Antibody Fv designs against a phage tail assembly chaperone

The target was the phage XkdN-like tail assembly chaperone protein (TAC) from Desulfuromonas thiophila.

Target sequence: MKLQKMTQAWFDLPGDPDGAAFEIKHLRAGEIAKITEATSKRRFEFRKGESGELEPIPIFETDGAGERERVIAEAVAGWKNILDADGAPLECTAENRLRLCRELSEADFAALVLFVQDCRRKLAAEIKKQDEAREKN

Starting Fv, numbered sequentially along each chain (H: marks heavy, L: light, and target residues have no prefix): VH: EVQLVQSGAEVKKPGSSVKVSCKASGYTFTYNYINWVRQAPGQGLEWMGEILALYGWAFYAQKFQGRVTITADKSTSTAYMELSSLRSEDTAVYYCARDNMKSWLLVGFDYWGQGTTVTVSS VL: DIQMTQSPSSLSASVGDRVTITCRISENIINGLAWYQQKPGKAPKLLIYAASNLEDGVPSRFSGSGSGTDFTLTISSLQPEDFATYYCQHIFLESYTFGQGTKLEIK

Structure prediction before any mutation:
Amino acid sequence: MKLQKMTQAWFDLPGDPDGAAFEIKHLRAGEIAKITEATSKRRFEFRKGESGELEPIPIFETDGAGERERVIAEAVAGWKNILDADGAPLECTAENRLRLCRELSEADFAALVLFVQDCRRKLAAEIKKQDEAREKN
Amino acid sequence: EVQLVQSGAEVKKPGSSVKVSCKASGYTFTYNYINWVRQAPGQGLEWMGEILALYGWAFYAQKFQGRVTITADKSTSTAYMELSSLRSEDTAVYYCARDNMKSWLLVGFDYWGQGTTVTVSS
Amino acid sequence: DIQMTQSPSSLSASVGDRVTITCRISENIINGLAWYQQKPGKAPKLLIYAASNLEDGVPSRFSGSGSGTDFTLTISSLQPEDFATYYCQHIFLESYTFGQGTKLEIK
Repeated sequence: MKLQKMTQAWFDLPGDPDGAAFEIKHLRAGEIAKITEATSKRRFEFRKGESGELEPIPIFETDGAGERERVIAEAVAGWKNILDADGAPLECTAENRLRLCRELSEADFAALVLFVQDCRRKLAAEIKKQDEAREKN
Repeated sequence: EVQLVQSGAEVKKPGSSVKVSCKASGYTFTYNYINWVRQAPGQGLEWMGEILALYGWAFYAQKFQGRVTITADKSTSTAYMELSSLRSEDTAVYYCARDNMKSWLLVGFDYWGQGTTVTVSS
Repeated sequence: DIQMTQSPSSLSASVGDRVTITCRISENIINGLAWYQQKPGKAPKLLIYAASNLEDGVPSRFSGSGSGTDFTLTISSLQPEDFATYYCQHIFLESYTFGQGTKLEIK
């Protein structure tokens, strides 16, 4: 039995003029479950059914922006060349990971979300490849 | 309005390749995934792979790894799926579909192309 | 590998019936599940995303429930236009999987 070696990796943000890069770590299913639970709630809407009686219709609401912020905050372990509004380097702290999500332009935040998602997919594929190699040994 | 328009039906011989196009309109192509799904006659849906046009990164189902290539052309807002080494069991309707970005941890394909029938016969 | 079981594979029902279709997944996917309706000769149509969220324009008689490994699609009062094939779908980061489908036929 061997421990999983790859749990995070560095990825360059394509086309960024400052050369930004992020260290992305693998989130396990339990970590993802906690994020989804924390950013989701169930509520009911009442609508008339075929008989005219009000029926409760369950609605599962996800705070999509909150979910994306939490995933980025948990998946990002480090960064390079992220600057504040005055052009000074921003440290990769828990507070500043949330600040990044909230203080980027709408377009830059959307691009960051997609970038982090693709990095996580690449990392998960590499981990699966490592697990398959260990099973053959 | 969001539309995905696919290229026309194709008849192919075994061992050849097919390339299906999917032209997107009505939304920002670069910020959404395009997925490819096929359906053989009388069968269920089978996911083949996806691409994010912004970065050109493609991901493939293991079953199709090595036979399928998915690309995107940002300038024409068009995705392509090419399947090589065709066999009779590749006869199917091929769909492109847009990923629903309401929650990126959760999946839904909210808009689909009309489908492209590919027939592989000797 | 994720195992996915959709049941039943076919179902006969009458207009006005309550119909339940289930999808069971071998790993906890939280609420990463969508439901689709497909009519013959047509592309699938998204009904439910994130396990329970109704897609815009979908009638309220459709609902989704469940989390983790067990998910259901419910049609509270079946209408003539609801006779179709239904698919569940889940995603784990590097792959997407559809259930094998449930054909809903008029009795």

Nothing was measured at the bench; all structures and effects on binding were computed predictions.

The first mutant, H:W57L/H:K102Q, was predicted to be harmful. It removed an aromatic ring from CDR-H2 and a positive charge from CDR-H3. Neither it nor the starting design could be placed reliably on the target, so contacts offered no explanation. The start was retained.

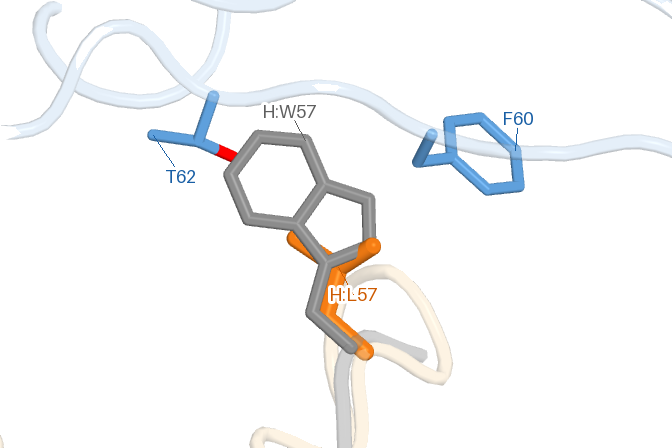
H:W57L near target Phe60 and Thr62, with the earlier binder overlaid on the new pose, the old side chain gray, the new one orange and target residues blue. Throughout, dashed lines are the polar contacts of just the one model drawn; the description keeps to bonds found in a majority of the models.

H:E50K, a charge reversal in CDR-H2, was also predicted to be harmful and was dropped. The binding pose remained too uncertain to show why.

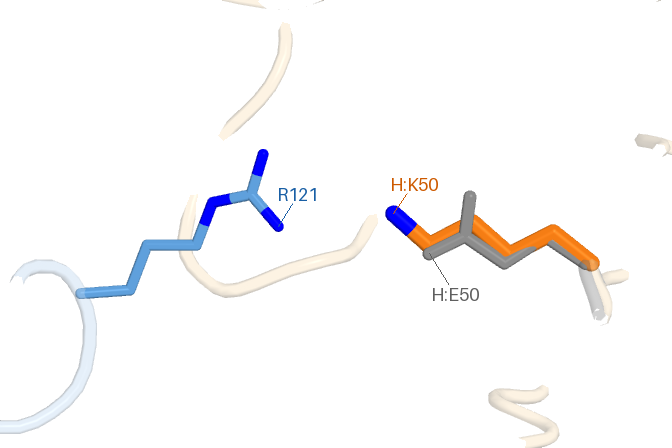
H:E50K near target Arg121, with the earlier binder overlaid on the new pose.

In CDR-H1, H:Y33R was predicted to be helpful. A well-defined pose emerged, in which H:Arg33 formed a salt bridge with Asp118 and both packed against and hydrogen-bonded to Gln117. Tyrosine could not supply that charge pairing, which probably outweighed having the positive Arg121 nearby. This became the best design so far.

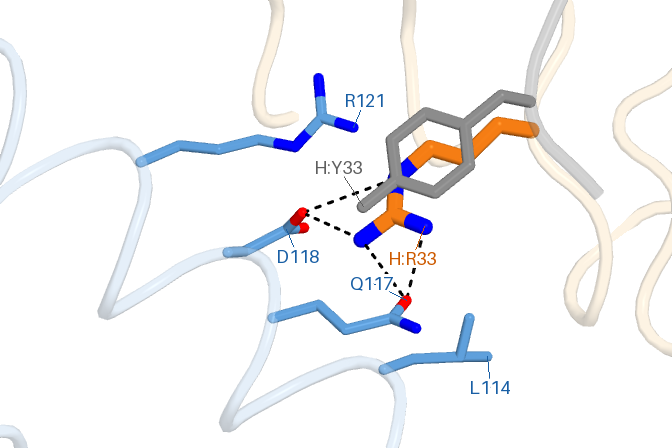
H:Y33R with target Leu114, Gln117, Asp118 and Arg121.

On that background, L:S52F in CDR-L2 was predicted to be harmless but no improvement. The serine had only grazed Pro58, Ile59 and Phe60, whereas the new ring rested against Phe60. Elsewhere, H:Trp57 lost contact with Cys119 and H:Trp104 with Arg68, perhaps cancelling the gain. The swap was not kept.

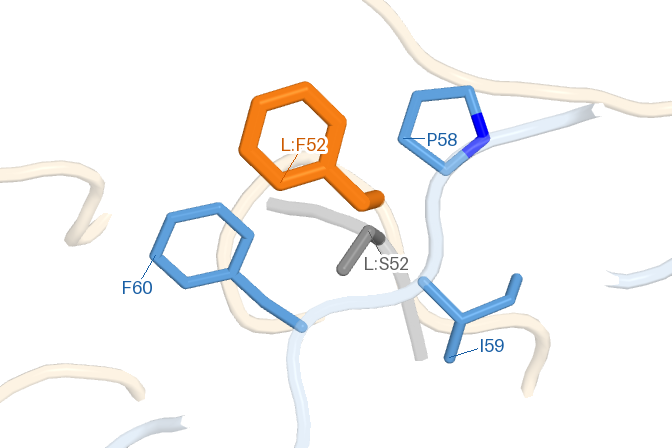
L:S52F with target Pro58, Ile59 and Phe60.

The prediction for H:S103P in CDR-H3 was likewise neutral. The serine's hydrogen bond to Glu67 gave way to a backbone hydrogen bond to Arg68. L:Ile30 gained packing against Thr36, but H:Arg33 lost its packing against Gln117, and H:Trp104 came away from Val71 and Val113. The trade appeared even, and serine stayed.

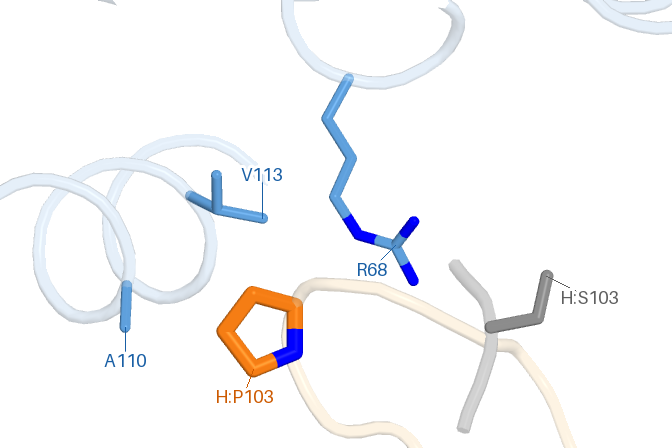
H:S103P near target Arg68, Ala110 and Val113, with the earlier binder overlaid on the new pose.

The CDR-H3 pair H:W104F/H:L105F was predicted to be very helpful. H:Phe104 kept the tryptophan's contacts with Glu67, Val71, Val113, Val116 and Gln117, exchanged Arg68 for Arg120, and added backbone hydrogen bonds to Glu67 and Gln117. Where H:Leu105 had reached only Ile32, H:Phe105 also met Ile35, Glu67, Val71 and Arg120. Adjacent phenyl rings seemed to fit this largely hydrophobic surface between helices better, although neither swap was tested alone. Both were carried forward.

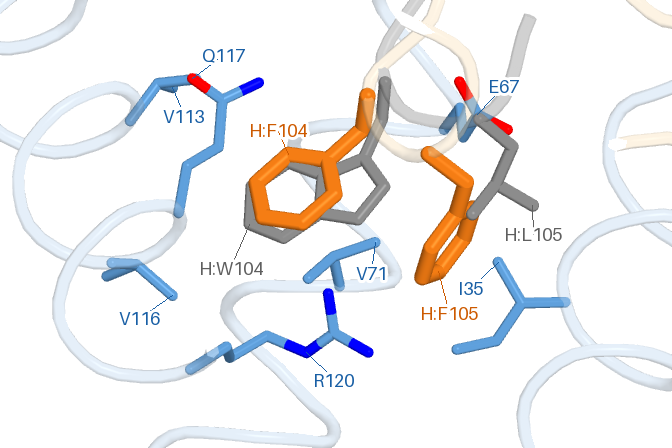
H:W104F/H:L105F with target Ile35, Glu67, Val71, Val113, Val116, Gln117 and Arg120.

Next, H:T30A/H:W57T was predicted to be helpful. In CDR-H1, H:Thr30 had merely brushed Leu114, and alanine made no lasting contact. In CDR-H2, H:Trp57 had lain across Pro14, Phe115, Asp118 and Lys122, while the smaller threonine packed against Asp118 and hydrogen-bonded to it. H:Glu50 also no longer sat close to the like-charged Asp118. Better polar surroundings for that aspartate may have outweighed the lost packing, which included H:Arg33 against Gln117 and L:Arg18 against the target's Glu50. The swaps could not be credited separately, and together they gave the new best design so far.

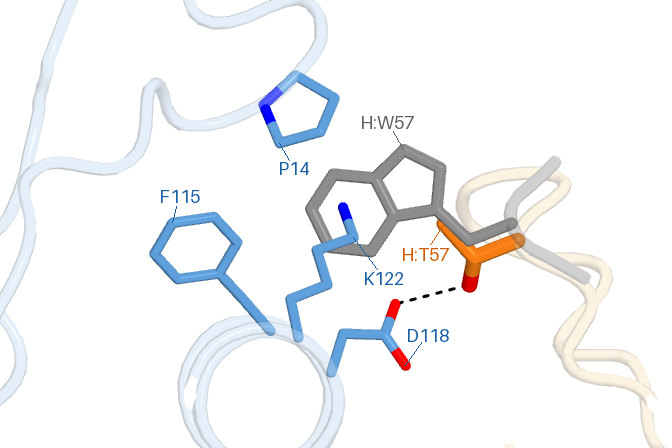
H:W57T with target Pro14, Phe115, Asp118 and Lys122.

Shortening an acidic side chain in CDR-L3 with L:E94D was predicted to be harmless. Glutamate had skimmed Arg121, Ala124 and Ala125, and aspartate lay just as loosely by Arg121 and Lys128. The position appeared peripheral, and the swap was set aside.

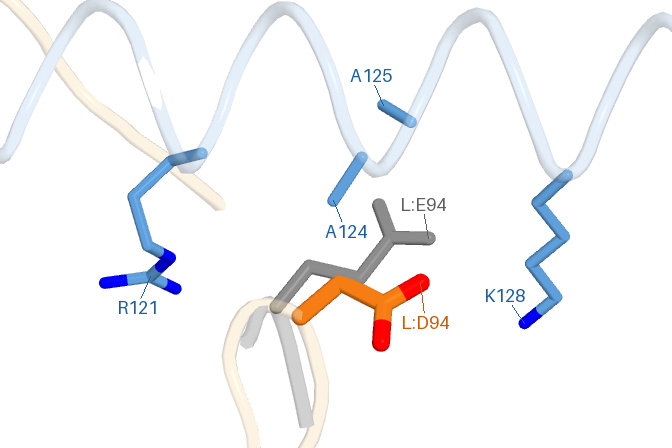
L:E94D with target Arg121, Ala124, Ala125 and Lys128.

The mutant H:L54A/L:L54Y was predicted to be very harmful and was discarded. In CDR-L2, tyrosine packed against Ile59 as leucine had. In CDR-H2, alanine lost the leucine's contact with Ala111. H:Tyr31 also left Ala111, and H:Arg33 lost both its Asp118 salt bridge and its hydrogen bond to the Leu114 backbone, although L:Arg18 regained the target's Glu50. This suggested that H:Leu54 helped seat the neighbouring loop, but an effect of the light-chain swap could not be excluded.

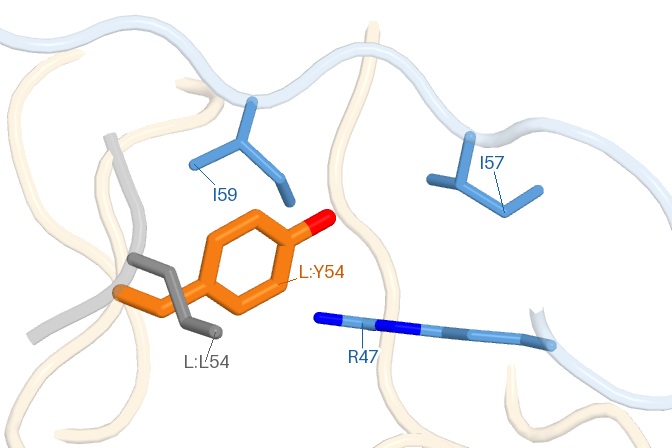
L:L54Y with target Arg47, Ile57 and Ile59.

Little change was predicted for L:Y96F in CDR-L3. Without the hydroxyl, the hydrogen bond to Arg121 faded to a glancing contact, while H:Glu50 gained packing against that arginine, possibly compensating. L:Ile30 lost Ala29, and L:Asn53 lost Phe60 and its hydrogen bond to Thr62, with no evident cost. Tyrosine was retained.

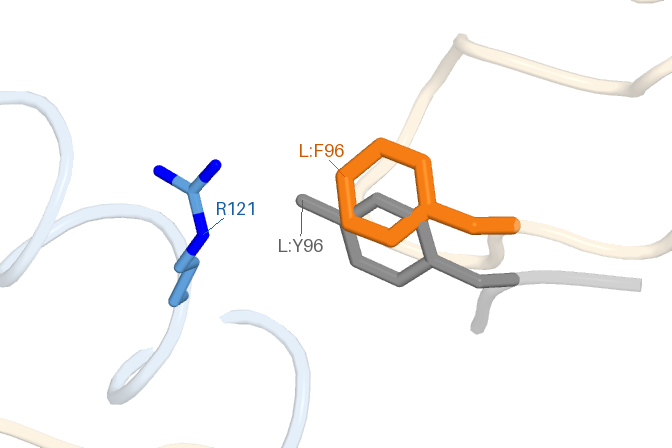
L:Y96F with target Arg121.

H:K102I/L:L93E came out as harmless in the prediction, with no gain to carry forward. In CDR-H3, lysine and isoleucine both only grazed the region around Gly64 and Arg68. In CDR-L3, the leucine's packing against Ala124 was replaced by a glutamate salt bridge to Arg120. The cost of desolvating those charges, or the lost contacts of L:Ile30 with Ala29 and L:Asn53 with Thr62, may have offset it.

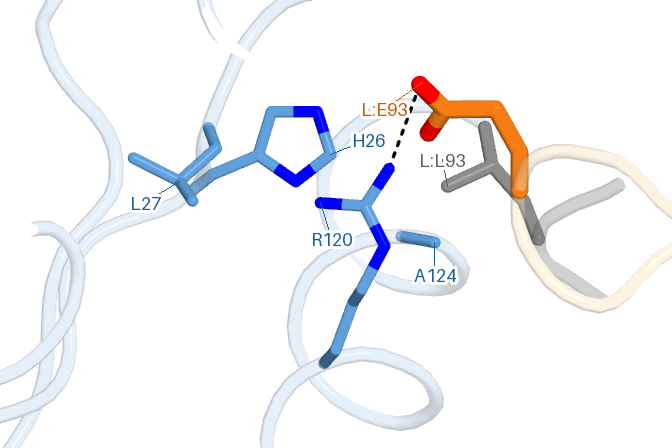
L:L93E with target His26, Leu27, Arg120 and Ala124.

Combining L:L93E/L:E94D was predicted to be neutral too. Here L:Glu93 kept the Ala124 contact while adding the Arg120 salt bridge and a backbone hydrogen bond to Arg121. L:Asp94 remained marginal, and L:Asn53 lost Phe60 and Thr62. Extra polar contacts from this loop again seemed to bring no net benefit, and neither swap was adopted.

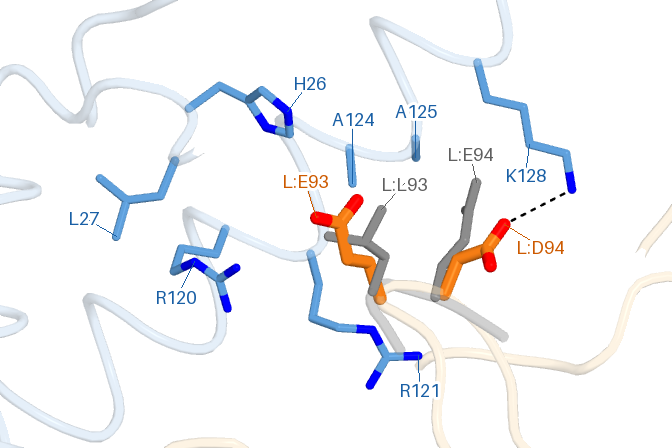
L:L93E/L:E94D with target His26, Leu27, Arg120, Arg121, Ala124, Ala125 and Lys128.

A strongly harmful effect was predicted for H:Y31F/H:Y55V. In CDR-H1, phenylalanine kept the contacts with Ala110 and Leu114 but lost Ala111. In CDR-H2, H:Tyr55 had covered Pro14, Ala111, Leu114 and Phe115 and hydrogen-bonded to the Ala111 backbone, whereas valine scarcely reached Pro14 and Asp118. H:Thr57 also let go of Asp118. New contacts, such as H:Leu54 against Leu114, did not make up the difference. Losing the ring and hydroxyl of H:Tyr55 seemed the likelier cause, though that swap was not isolated. The mutant was dropped.

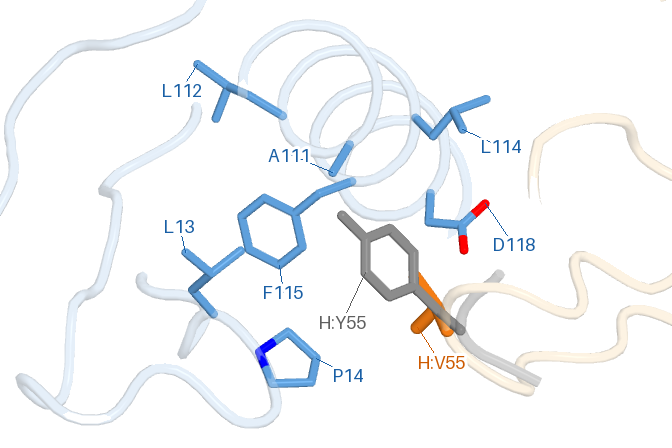
H:Y55V with target Leu13, Pro14, Ala111, Leu112, Leu114, Phe115 and Asp118.

H:N32H/H:K102I was predicted to be harmless. Neither asparagine nor histidine engaged the target steadily from CDR-H1, and isoleucine gave up only the lysine's faint contacts. Nearby, H:Met101 gained Val113 as H:Phe104 lost packing against Glu67 and Arg120. Both swapped positions appeared to contribute little, and the best design so far stood.

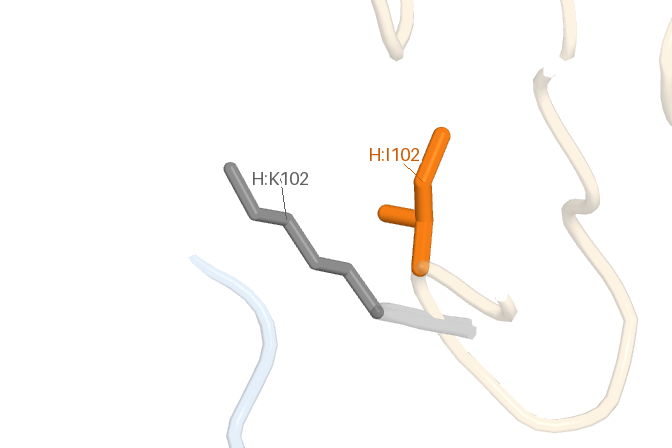
H:K102I, with no target residue close enough to be drawn.

For H:G56D/L:Y96F, predicted binding was essentially unchanged. Like the glycine before it, H:Asp56 in CDR-H2 found no stable partner on the target. L:Phe96 again lacked the hydrogen bond to Arg121, suggesting that this bond was dispensable, and L:Asn53 slipped off Phe60. The swaps were not kept.

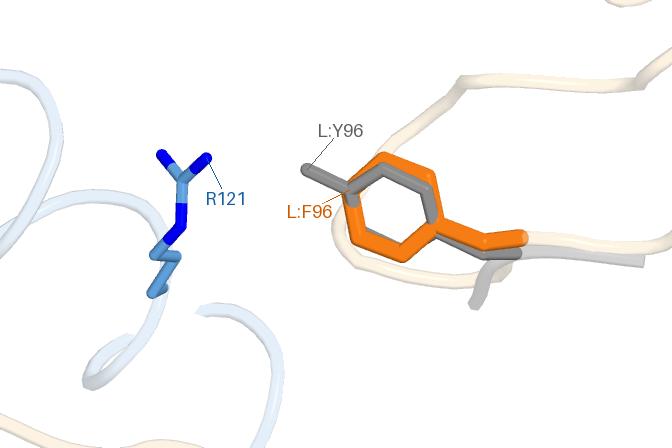
L:Y96F with target Arg121.

The best design overall carried H:T30A/H:Y33R/H:W57T/H:W104F/H:L105F and an unchanged light chain. It was predicted to bind far better than the start, with a confidently modelled interface.

Final sequence: VH: EVQLVQSGAEVKKPGSSVKVSCKASGYTFAYNRINWVRQAPGQGLEWMGEILALYGTAFYAQKFQGRVTITADKSTSTAYMELSSLRSEDTAVYYCARDNMKSFFLVGFDYWGQGTTVTVSS VL: DIQMTQSPSSLSASVGDRVTITCRISENIINGLAWYQQKPGKAPKLLIYAASNLEDGVPSRFSGSGSGTDFTLTISSLQPEDFATYYCQHIFLESYTFGQGTKLEIK

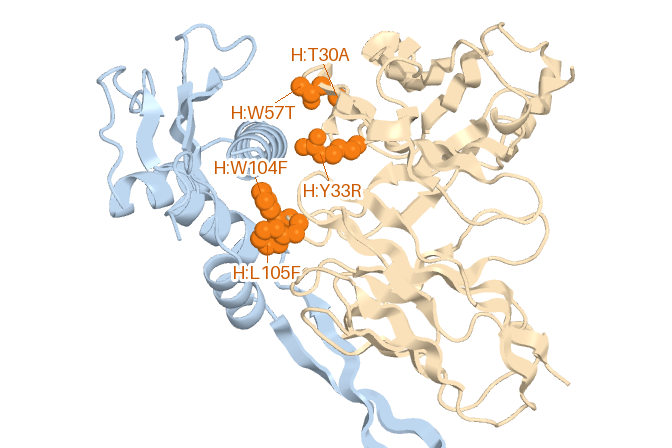
The final complex, with the target pale blue, the binder pale orange and the side chains that differ from the start shown as orange spheres.

The predictions favored a binder whose heavy chain gripped the target helix running through Ala110 to Lys122. At H:104 and H:105 they preferred a pair of phenylalanines, spanning from Val113 and Val116 on that helix to Val71, Ile32 and Ile35, while CDR-H3 hydrogen-bonded to Glu67, Arg68 and Gln117. Around Asp118 they favored complementary polar groups: arginine at H:33, the only swap predicted to help on its own, and a small hydrogen-bonding threonine at H:57, introduced alongside H:Ala30. The acidic H:Glu50 paired with Arg121, and H:Phe59 lay against Asp118, Arg121 and Lys122. The patch around Ala111 and Leu114 appeared to need the aromatic and aliphatic bulk of H:Tyr31, H:Leu52, H:Leu54 and H:Tyr55.

The predictions argued against reversing the charge at H:50, against the H:W57L/H:K102Q combination, and most strongly against the paired swaps that shrank H:Leu54 or H:Tyr55. The swaps tried at L:52, L:93, L:94 and L:96 were tolerated, but neither an added ring nor a new salt bridge there improved predicted binding.